The target is the eukaryotic large ribosomal subunit protein uL14A: MSGNGAQGTKFRISLGLPVGAIMNCADNSGARNLYIIAVKGSGSRLNRLPAASLGDMVMATVKKGKPELRKKVMPAIVVRQAKSWRRRDGVFLYFEDNAGVIANPKGEMKGSAITGPVGKECADLWPRVASNSGVVV

The starting binder is a nanobody: EVQLVESGGGLVQAGGSLRLSCVASGIGAGIKNAAWYRQPPGNERDWVATILNGETYYADSVKGRFTVSRDNAKNTLYLQMNSLEPEDTATYYCWDINRKIWGQGTLVTVSS

Backbone model:
Amino acid sequence: MSGNGAQGTKFRISLGLPVGAIMNCADNSGARNLYIIAVKGSGSRLNRLPAASLGDMVMATVKKGKPELRKKVMPAIVVRQAKSWRRRDGVFLYFEDNAGVIANPKGEMKGSAITGPVGKECADLWPRVASNSGVVV
Amino acid sequence: EVQLVESGGGLVQAGGSLRLSCVASGIGAGIKNAAWYRQPPGNERDWVATILNGETYYADSVKGRFTVSRDNAKNTLYLQMNSLEPEDTATYYCWDINRKIWGQGTLVTVSS
């Protein structure tokens, strides 16, 4: 995760979003969904699955939304995941959907607002996402 | 068990071209959806190109220079790399999206 615009080191989270997964677009950019075609910063280990979790940056395309956003490959940050994950205090959490927001490689969002909650692990890593978040859980 | 074997790497001068191959072998072999990643020396593995549901996608750093393609008859994924630059030096890995397996990698070195 280091070197891709995130602030600090991410605690390991269960991988809920493999390549080929579709997530909702939670920002107001005009995209309705995001189709994951790659995960940025996949590890160097040969058996590591290219899959994403809350707070990861992915490469995605828009399958539903404004025509000018479709056919473009854009970075996106995962703000919610449906697959449960464990926090340091032992509590398991999950969201009811998978969702992401479109960003640039530095983590600056294309949109200005996020619909729905943002997981704390994501907000802690991405200041621009946090500043556009209404609810952080 | 299906295995992926990359080939075609080597030493090439800047401005040159290489074509990498990724061959799936084993019972039920075939590549439908796949990606190329590369790992520059001392760095993390990074995405290069994807072929997914008949569509191709490229990282900005290689767009216009690299082309991913697939030959279904040969169960082979290709990466054509043109106008190579020293920054393209890396071990290139193929990733089978459906089977969730990596190849062993093939080293590409671009000299200036």

The target site combines a strand surface around Ile37, Met59 and Thr61 with neighboring loops, which carry hydrophobic residues such as Leu46, Leu49, Pro50 and Val73 among several lysines. The nanobody meets it with its framework and two binding loops, CDR2 and CDR3. Residues are numbered sequentially along each chain, not by an antibody scheme.

All structures and outcomes here are computed predictions, untested at the bench. Each mutant is compared with the parent, the best design up to that point.

## Mutant 1: Reshaping three side chains

Problem: Binder Leu52 touches target Tyr35. Binder Tyr57 rests on target Ile37, Thr61 and Val73 and hydrogen-bonds to Lys63, while Trp95 in CDR3 covers target Leu49 and Pro50. What does Leu52Tyr+Tyr57His+Trp95Phe do?

Solution: Predicted affinity increases sharply, and this becomes the parent. The nanobody shifts: Tyr52 takes over target Ile37, Thr61 and Val73, His57 meets Met59 and Val73, and Phe95 adds Val19. Framework Tyr37 gains a hydrogen bond to the target's Val39 backbone, though binder Asn53 loses one to Tyr35. The rings probably fit the hydrophobic surface better in this arrangement, but no single change can take the credit.

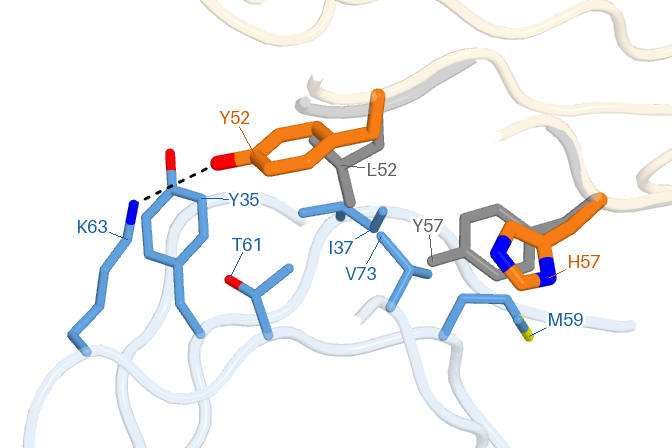
Leu52Tyr and Tyr57His near target Tyr35, Ile37, Met59 and Val73, with the old binder laid onto the new pose (old side chains gray, new orange, target blue). Here and below, any dashes link polar atoms that lie close in one sampled model; only those that persist from model to model count as bonds in the text.

## Mutant 2: Acid to amide

Problem: Binder Glu55 now lies against target Val73 and hydrogen-bonds to its backbone. How does Glu55Gln fare?

Solution: Predicted affinity increases, and the change is kept. Gln55 bonds to the backbones of target Lys71 and Val73 and leans on Lys72; binder His57 also gains a bond to the Val73 backbone. A likely reason is that an amide can donate hydrogen bonds to backbone carbonyls, which a charged carboxylate cannot.

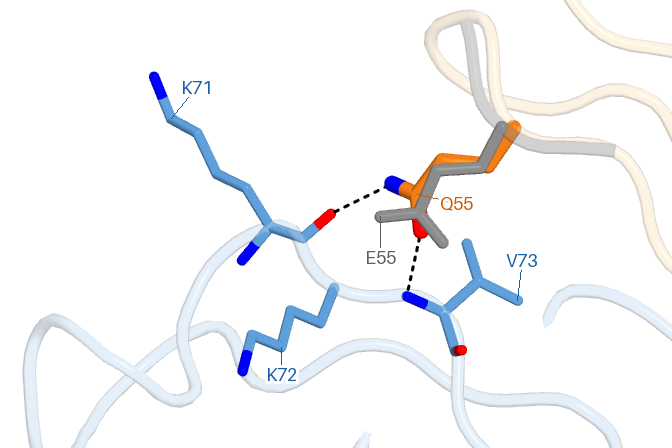
Glu55Gln beside target Lys71, Lys72 and Val73.

## Mutant 3: A ring in CDR1

Problem: Binder Lys32 has no stable contact with the target. Does Lys32Tyr matter?

Solution: It does: predicted affinity decreases, so lysine stays. Tyr32 makes no lasting contact either, leaving the loss unexplained by the interface.

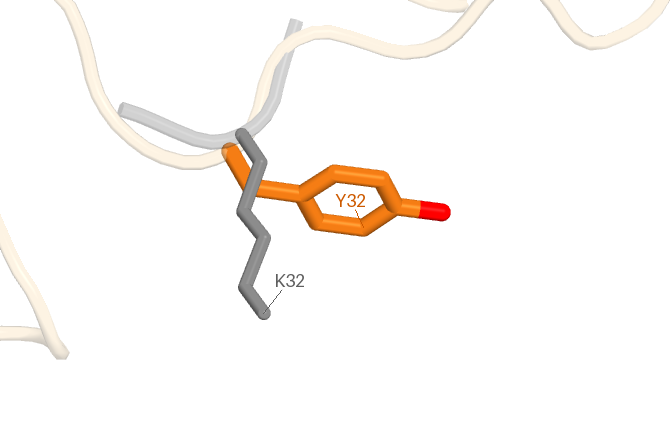
Lys32Tyr, with no target residue close enough to draw.

## Mutant 4: Around the margins

Problem: Binder Thr50 only grazes target Ile37 and Ala38, while Asn53, Asn98 and Arg99 make no consistent contact. What about Thr50Leu+Asn53Leu+Asn98Asp+Arg99Lys?

Solution: Predicted affinity increases, and all four carry forward. Leu50 settles on target Ile37 and Met59, and Leu53 on Lys71, while Asp98 and Lys99 remain uninvolved. Added nonpolar contact is a plausible cause, though the changes are not separated.

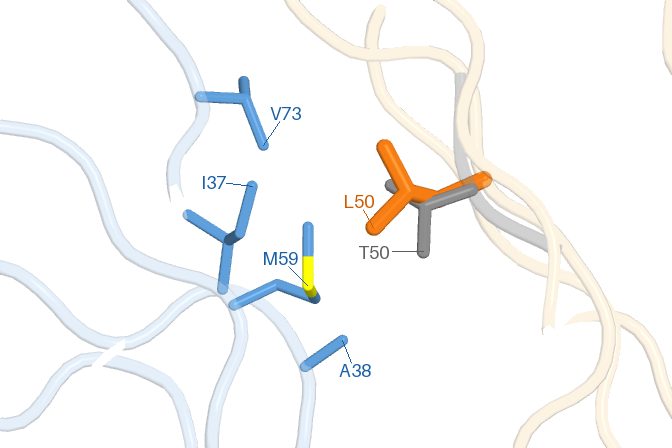
Thr50Leu near target Ile37, Ala38, Met59 and Val73.

## Mutant 5: Arginine and proline

Problem: Binder Leu50 and Tyr52 share target Ile37, and Phe95 and Lys100 share Leu49. What follows from Leu50Phe+Tyr52Arg+Phe95Pro+Lys100Ser?

Solution: Predicted affinity decreases sharply, and no reliable binding mode emerges. Losing two interface rings and putting a charge on hydrophobic surface could both contribute. The parent stands.

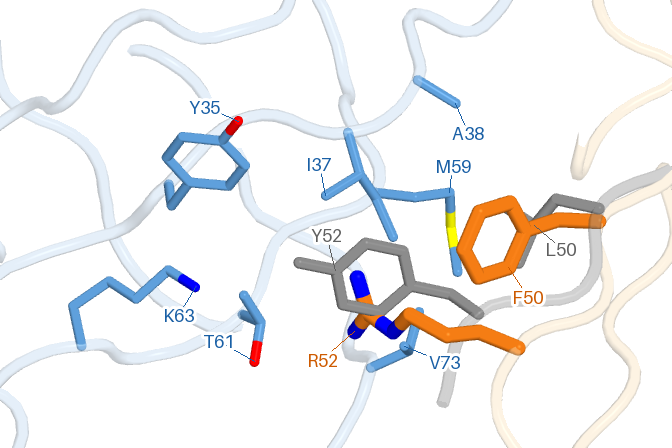
Tyr52Arg and Leu50Phe laid onto the parent's pose, near target Ile37, Met59, Thr61 and Val73.

## Mutant 6: Like for like

Problem: Binder Leu50 and Ile97 touch target Ile37, and Lys100 touches Leu49. How does Leu50Phe+Ile97Leu+Lys100Arg compare?

Solution: Predicted affinity decreases, and the mutant is dropped. Phe50 adds target Ala38 and Val73, Leu97 keeps Ile37, and Arg100 adds Gly20. However, binder Tyr37 and Gln55 lose their bonds to the target's Val39 and Val73 backbones, which may outweigh the gains.

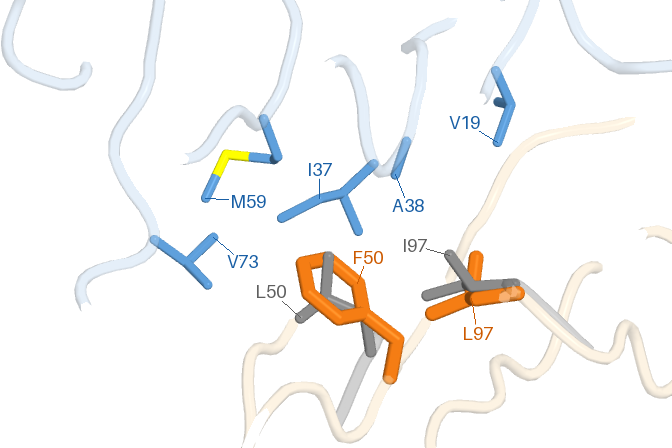
Leu50Phe and Ile97Leu near target Val19, Ile37, Ala38 and Met59.

## Mutant 7: Three smaller residues and a charge

Problem: Binder Leu50, Tyr52 and Ile97 surround target Ile37, with Lys100 over on Leu49. What is the effect of Leu50Ser+Tyr52Arg+Ile97Val+Lys100Gly?

Solution: A large decrease in predicted affinity rules it out, and its placement is uncertain. It probably strips too much nonpolar cover from target Ile37.

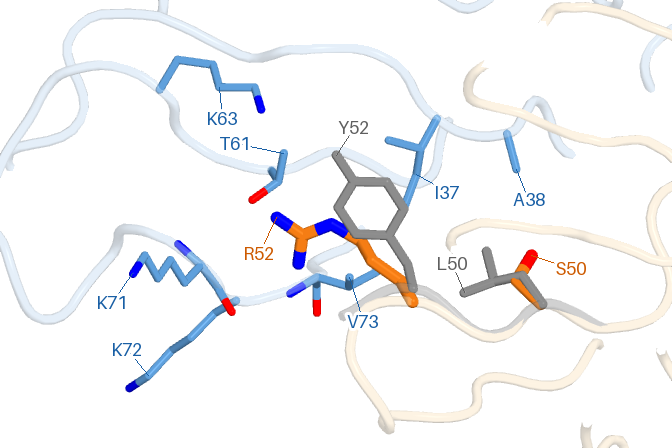
Tyr52Arg and Leu50Ser laid onto the parent's pose, near target Ile37, Thr61 and Val73.

## Mutant 8: Moving the phenyl rings

Problem: Binder Leu50 and His57 meet target Met59, while Phe95 spans Val19, Leu49 and Pro50. Can Leu50Phe+His57Phe+Phe95Ala improve on that?

Solution: No, predicted affinity decreases steeply, with no dependable pose. Alanine likely leaves a gap, and two phenyl rings may crowd target Met59. None of the three is kept.

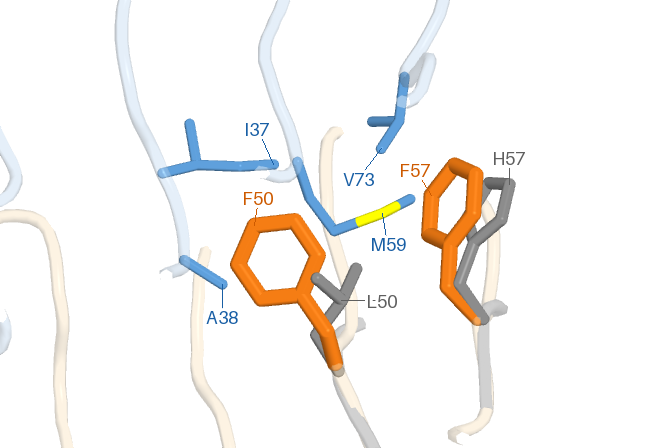
His57Phe and Leu50Phe laid onto the parent's pose, near target Ile37, Met59 and Val73.

## Mutant 9: Aspartate beside lysines

Problem: Binder Gln55 bonds to the target backbone at Lys71 and Val73. With lysines so close, what does Gln55Asp do?

Solution: Predicted affinity decreases, so glutamine remains. Asp55 just brushes target Lys71. Shorter and unable to donate hydrogen bonds, it apparently cannot replace the amide.

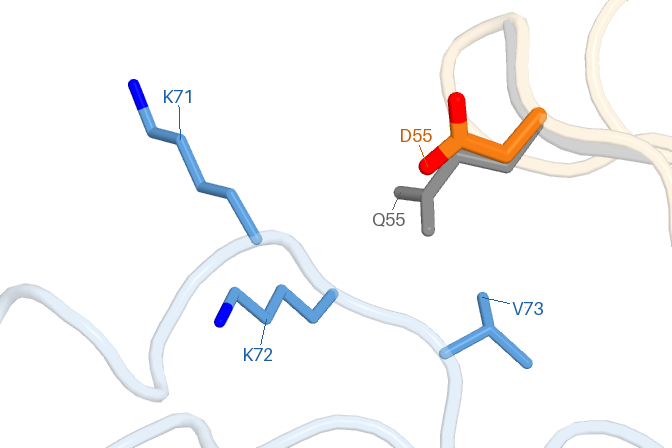
Gln55Asp beside target Lys71, Lys72 and Val73.

## Mutant 10: Three shorter side chains

Problem: Binder Tyr52 and Ile97 contact target Ile37, and Gln55 holds the Lys71 to Val73 loop. How does Tyr52Ile+Gln55Asp+Ile97Val fare?

Solution: Predicted affinity decreases greatly, without a trustworthy pose, and the parent stays. Aspartate is already unfavorable alone, and reduced reach toward target Ile37 may compound it.

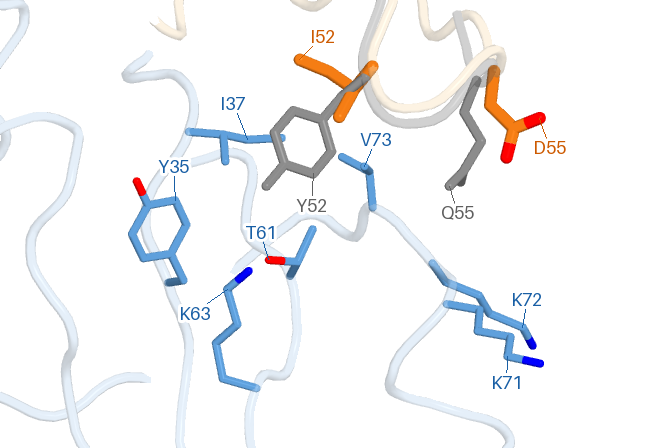
Tyr52Ile and Gln55Asp near target Ile37, Thr61, Lys71 and Val73.

## Mutant 11: A charge in CDR3

Problem: Binder Phe95 lies on target Val19, Leu49 and Pro50. What happens with Phe95Arg alone?

Solution: This single change brings a large decrease in predicted affinity and is discarded. Arg95 scarcely reaches target Val19, and binder Tyr37, Asp46 and Gln55 each lose a bond to the target backbone. The hydrophobic patch offers no partner for a charge, and the ring probably steadies the wider interface.

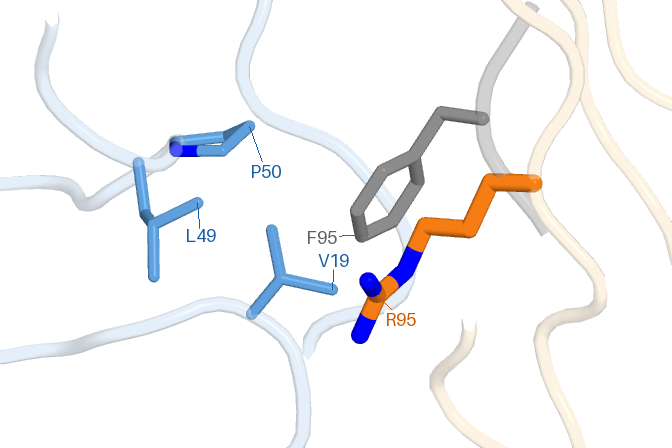
Phe95Arg near target Val19, Leu49 and Pro50.

## Mutant 12: One base for another

Problem: Binder Lys100 rests against target Leu49. Does Lys100Arg make a difference?

Solution: Predicted affinity decreases, and lysine is retained. Arg100 touches the same target residue, so the contacts give no explanation.

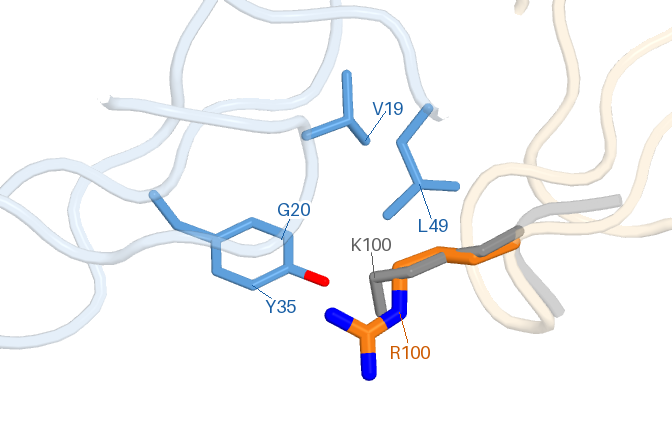
Lys100Arg near target Val19, Gly20, Tyr35 and Leu49.

## Mutant 13: Two tyrosines and an alanine

Problem: Binder Leu50 and His57 flank target Met59, and Phe95 covers the Leu49 patch. What does Leu50Tyr+His57Ala+Phe95Tyr bring?

Solution: Predicted affinity decreases sharply, and the mutant, lacking a credible pose, is set aside. Two hydroxyls may be awkward on nonpolar surface, and alanine likely forfeits histidine's packing.

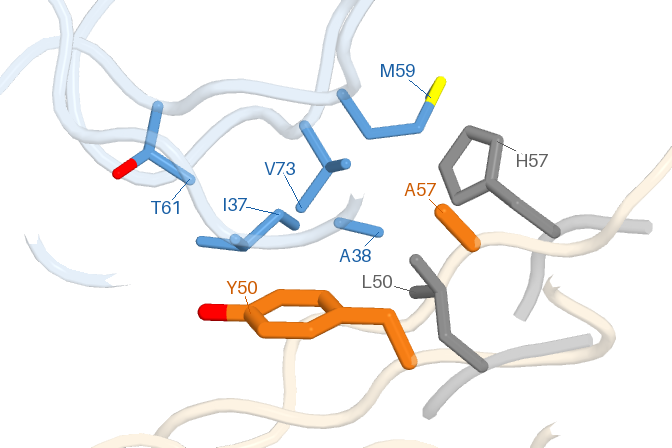
Leu50Tyr and His57Ala near target Ile37, Met59 and Val73.

## Mutant 14: Phenylalanine on its own

Problem: Binder Leu50 sits on target Ile37 and Met59. What does Leu50Phe do in isolation?

Solution: Predicted affinity decreases, so leucine stays. Phe50 adds target Ala38 and Val73, and binder Asp46 and Tyr52 gain polar links to target Lys40 and Lys63. But as in mutant 6, binder Tyr37 loses its bond to Val39 and Gln55 leaves Lys72. The ring seems to gain contact by disturbing the fit elsewhere.

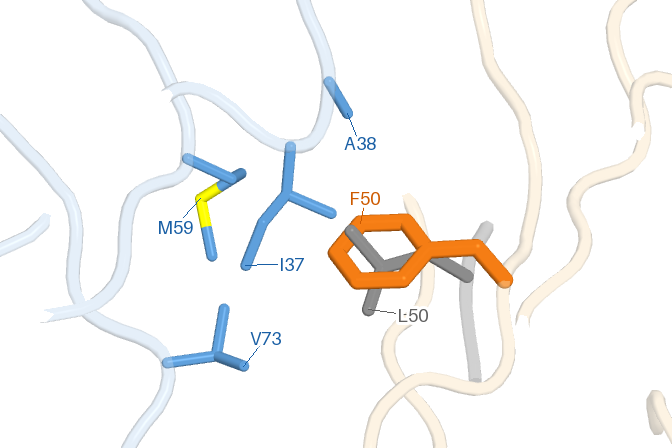
Leu50Phe near target Ile37, Ala38, Met59 and Val73.

## Mutant 15: Earlier residues with aspartate

Problem: Binder Tyr52, Gln55 and His57 converge on target Val73, and Phe95 reaches Val19. What if Tyr52Leu+Gln55Asp+His57Tyr+Phe95Trp restores three starting residues and adds an acid?

Solution: Predicted affinity decreases substantially, and the parent holds. The pose shifts to resemble the start, with Leu52 on target Tyr35, Tyr57 on Ile37 and Trp95 off Val19. Asp55 forms a salt bridge with target Lys63, but this seems poor compensation for lost backbone bonds, including those to Val39 and Gly41.

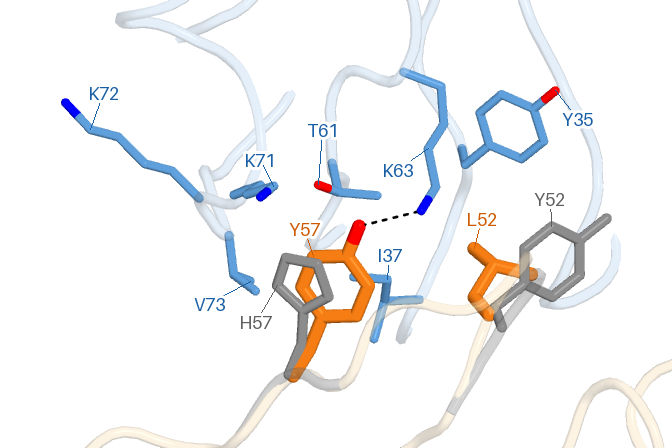
His57Tyr and Tyr52Leu near target Tyr35, Ile37 and Lys63, with the old binder laid onto the new pose.

## Mutant 16: Larger rings in CDR2

Problem: Binder Leu50 and His57 contact target Met59, Gln55 holds the Val73 loop, and Phe95 covers Pro50. How does Leu50Trp+Gln55Trp+His57Tyr+Phe95Ile compare?

Solution: Predicted affinity decreases markedly, no convincing complex forms, and nothing carries forward. Three enlarged side chains may overfill the CDR2 contact while CDR3 loses its ring.

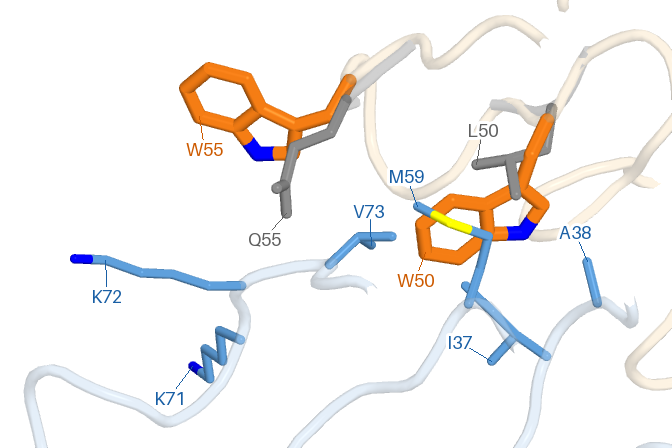
Leu50Trp and Gln55Trp laid onto the parent's pose, near target Ile37, Met59, Lys71 and Val73.

## Mutant 17: Two glutamates in CDR2

Problem: Binder Leu50 and Tyr52 cover target Ile37, while Leu53 and Gln55 meet Lys71. What comes of Leu50Thr+Tyr52Leu+Leu53Glu+Gln55Glu?

Solution: Predicted affinity decreases sharply, leaving the parent in place. The binder shifts: Thr50 and Glu53 hardly touch the target, Leu52 returns to target Tyr35, and Glu55 pairs with Lys63. Leu52 sits on Tyr35 here, in mutant 15 and at the start, suggesting that Tyr52 helps set the preferred pose.

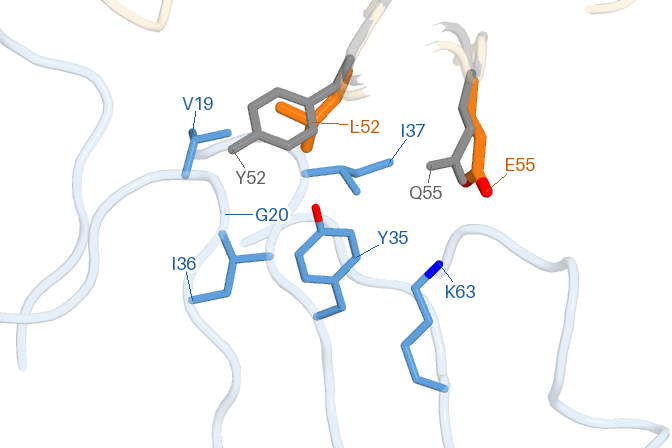
Tyr52Leu and Gln55Glu near target Tyr35, Ile37 and Lys63, with the old binder laid onto the new pose.

## What the target wants

The best design is mutant 4, with predicted affinity far above the start and a confidently modelled interface. It carries Thr50Leu+Leu52Tyr+Asn53Leu+Glu55Gln+Tyr57His+Trp95Phe+Asn98Asp+Arg99Lys.

Its sequence is: EVQLVESGGGLVQAGGSLRLSCVASGIGAGIKNAAWYRQPPGNERDWVALIYLGQTHYADSVKGRFTVSRDNAKNTLYLQMNSLEPEDTATYYCFDIDKKIWGQGTLVTVSS

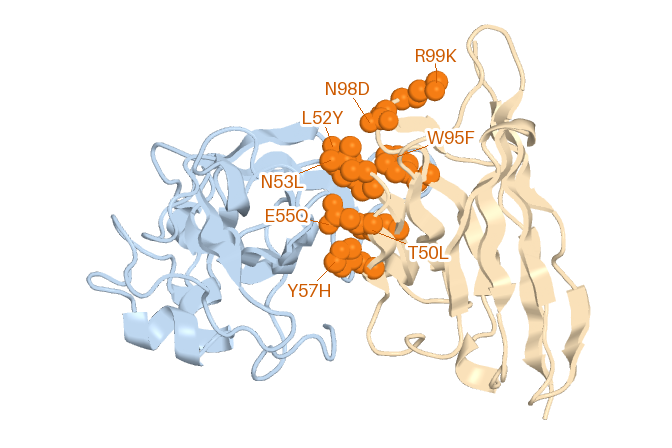
The final complex, with the target pale blue, the binder pale orange and side chains that differ from the start as orange spheres.

The predictions favor well-fitted cover of two hydrophobic patches. For target Ile37, Met59, Thr61 and Val73, that means a medium aliphatic leucine at binder position 50, tyrosine at 52 and a compact histidine at 57, supported by Ile97. For target Val19, Leu49 and Pro50, it means phenylalanine at 95, with Lys100 alongside. The cases for Tyr52 and His57 rest on combined changes.

They also favor hydrogen bonds to the target's backbone: a long neutral amide at binder position 55 for Lys71 and Val73, and framework Tyr37, Arg45, Asp46 and Trp102 for the stretch from Val39 to Arg48.

The changes to avoid, by these predictions, are an acid at binder position 55, a ring at 50 and arginine at 95, along with the unexplained losses from Lys32Tyr and Lys100Arg. Extra contacts or a salt bridge do not appear to repay a disturbed fit.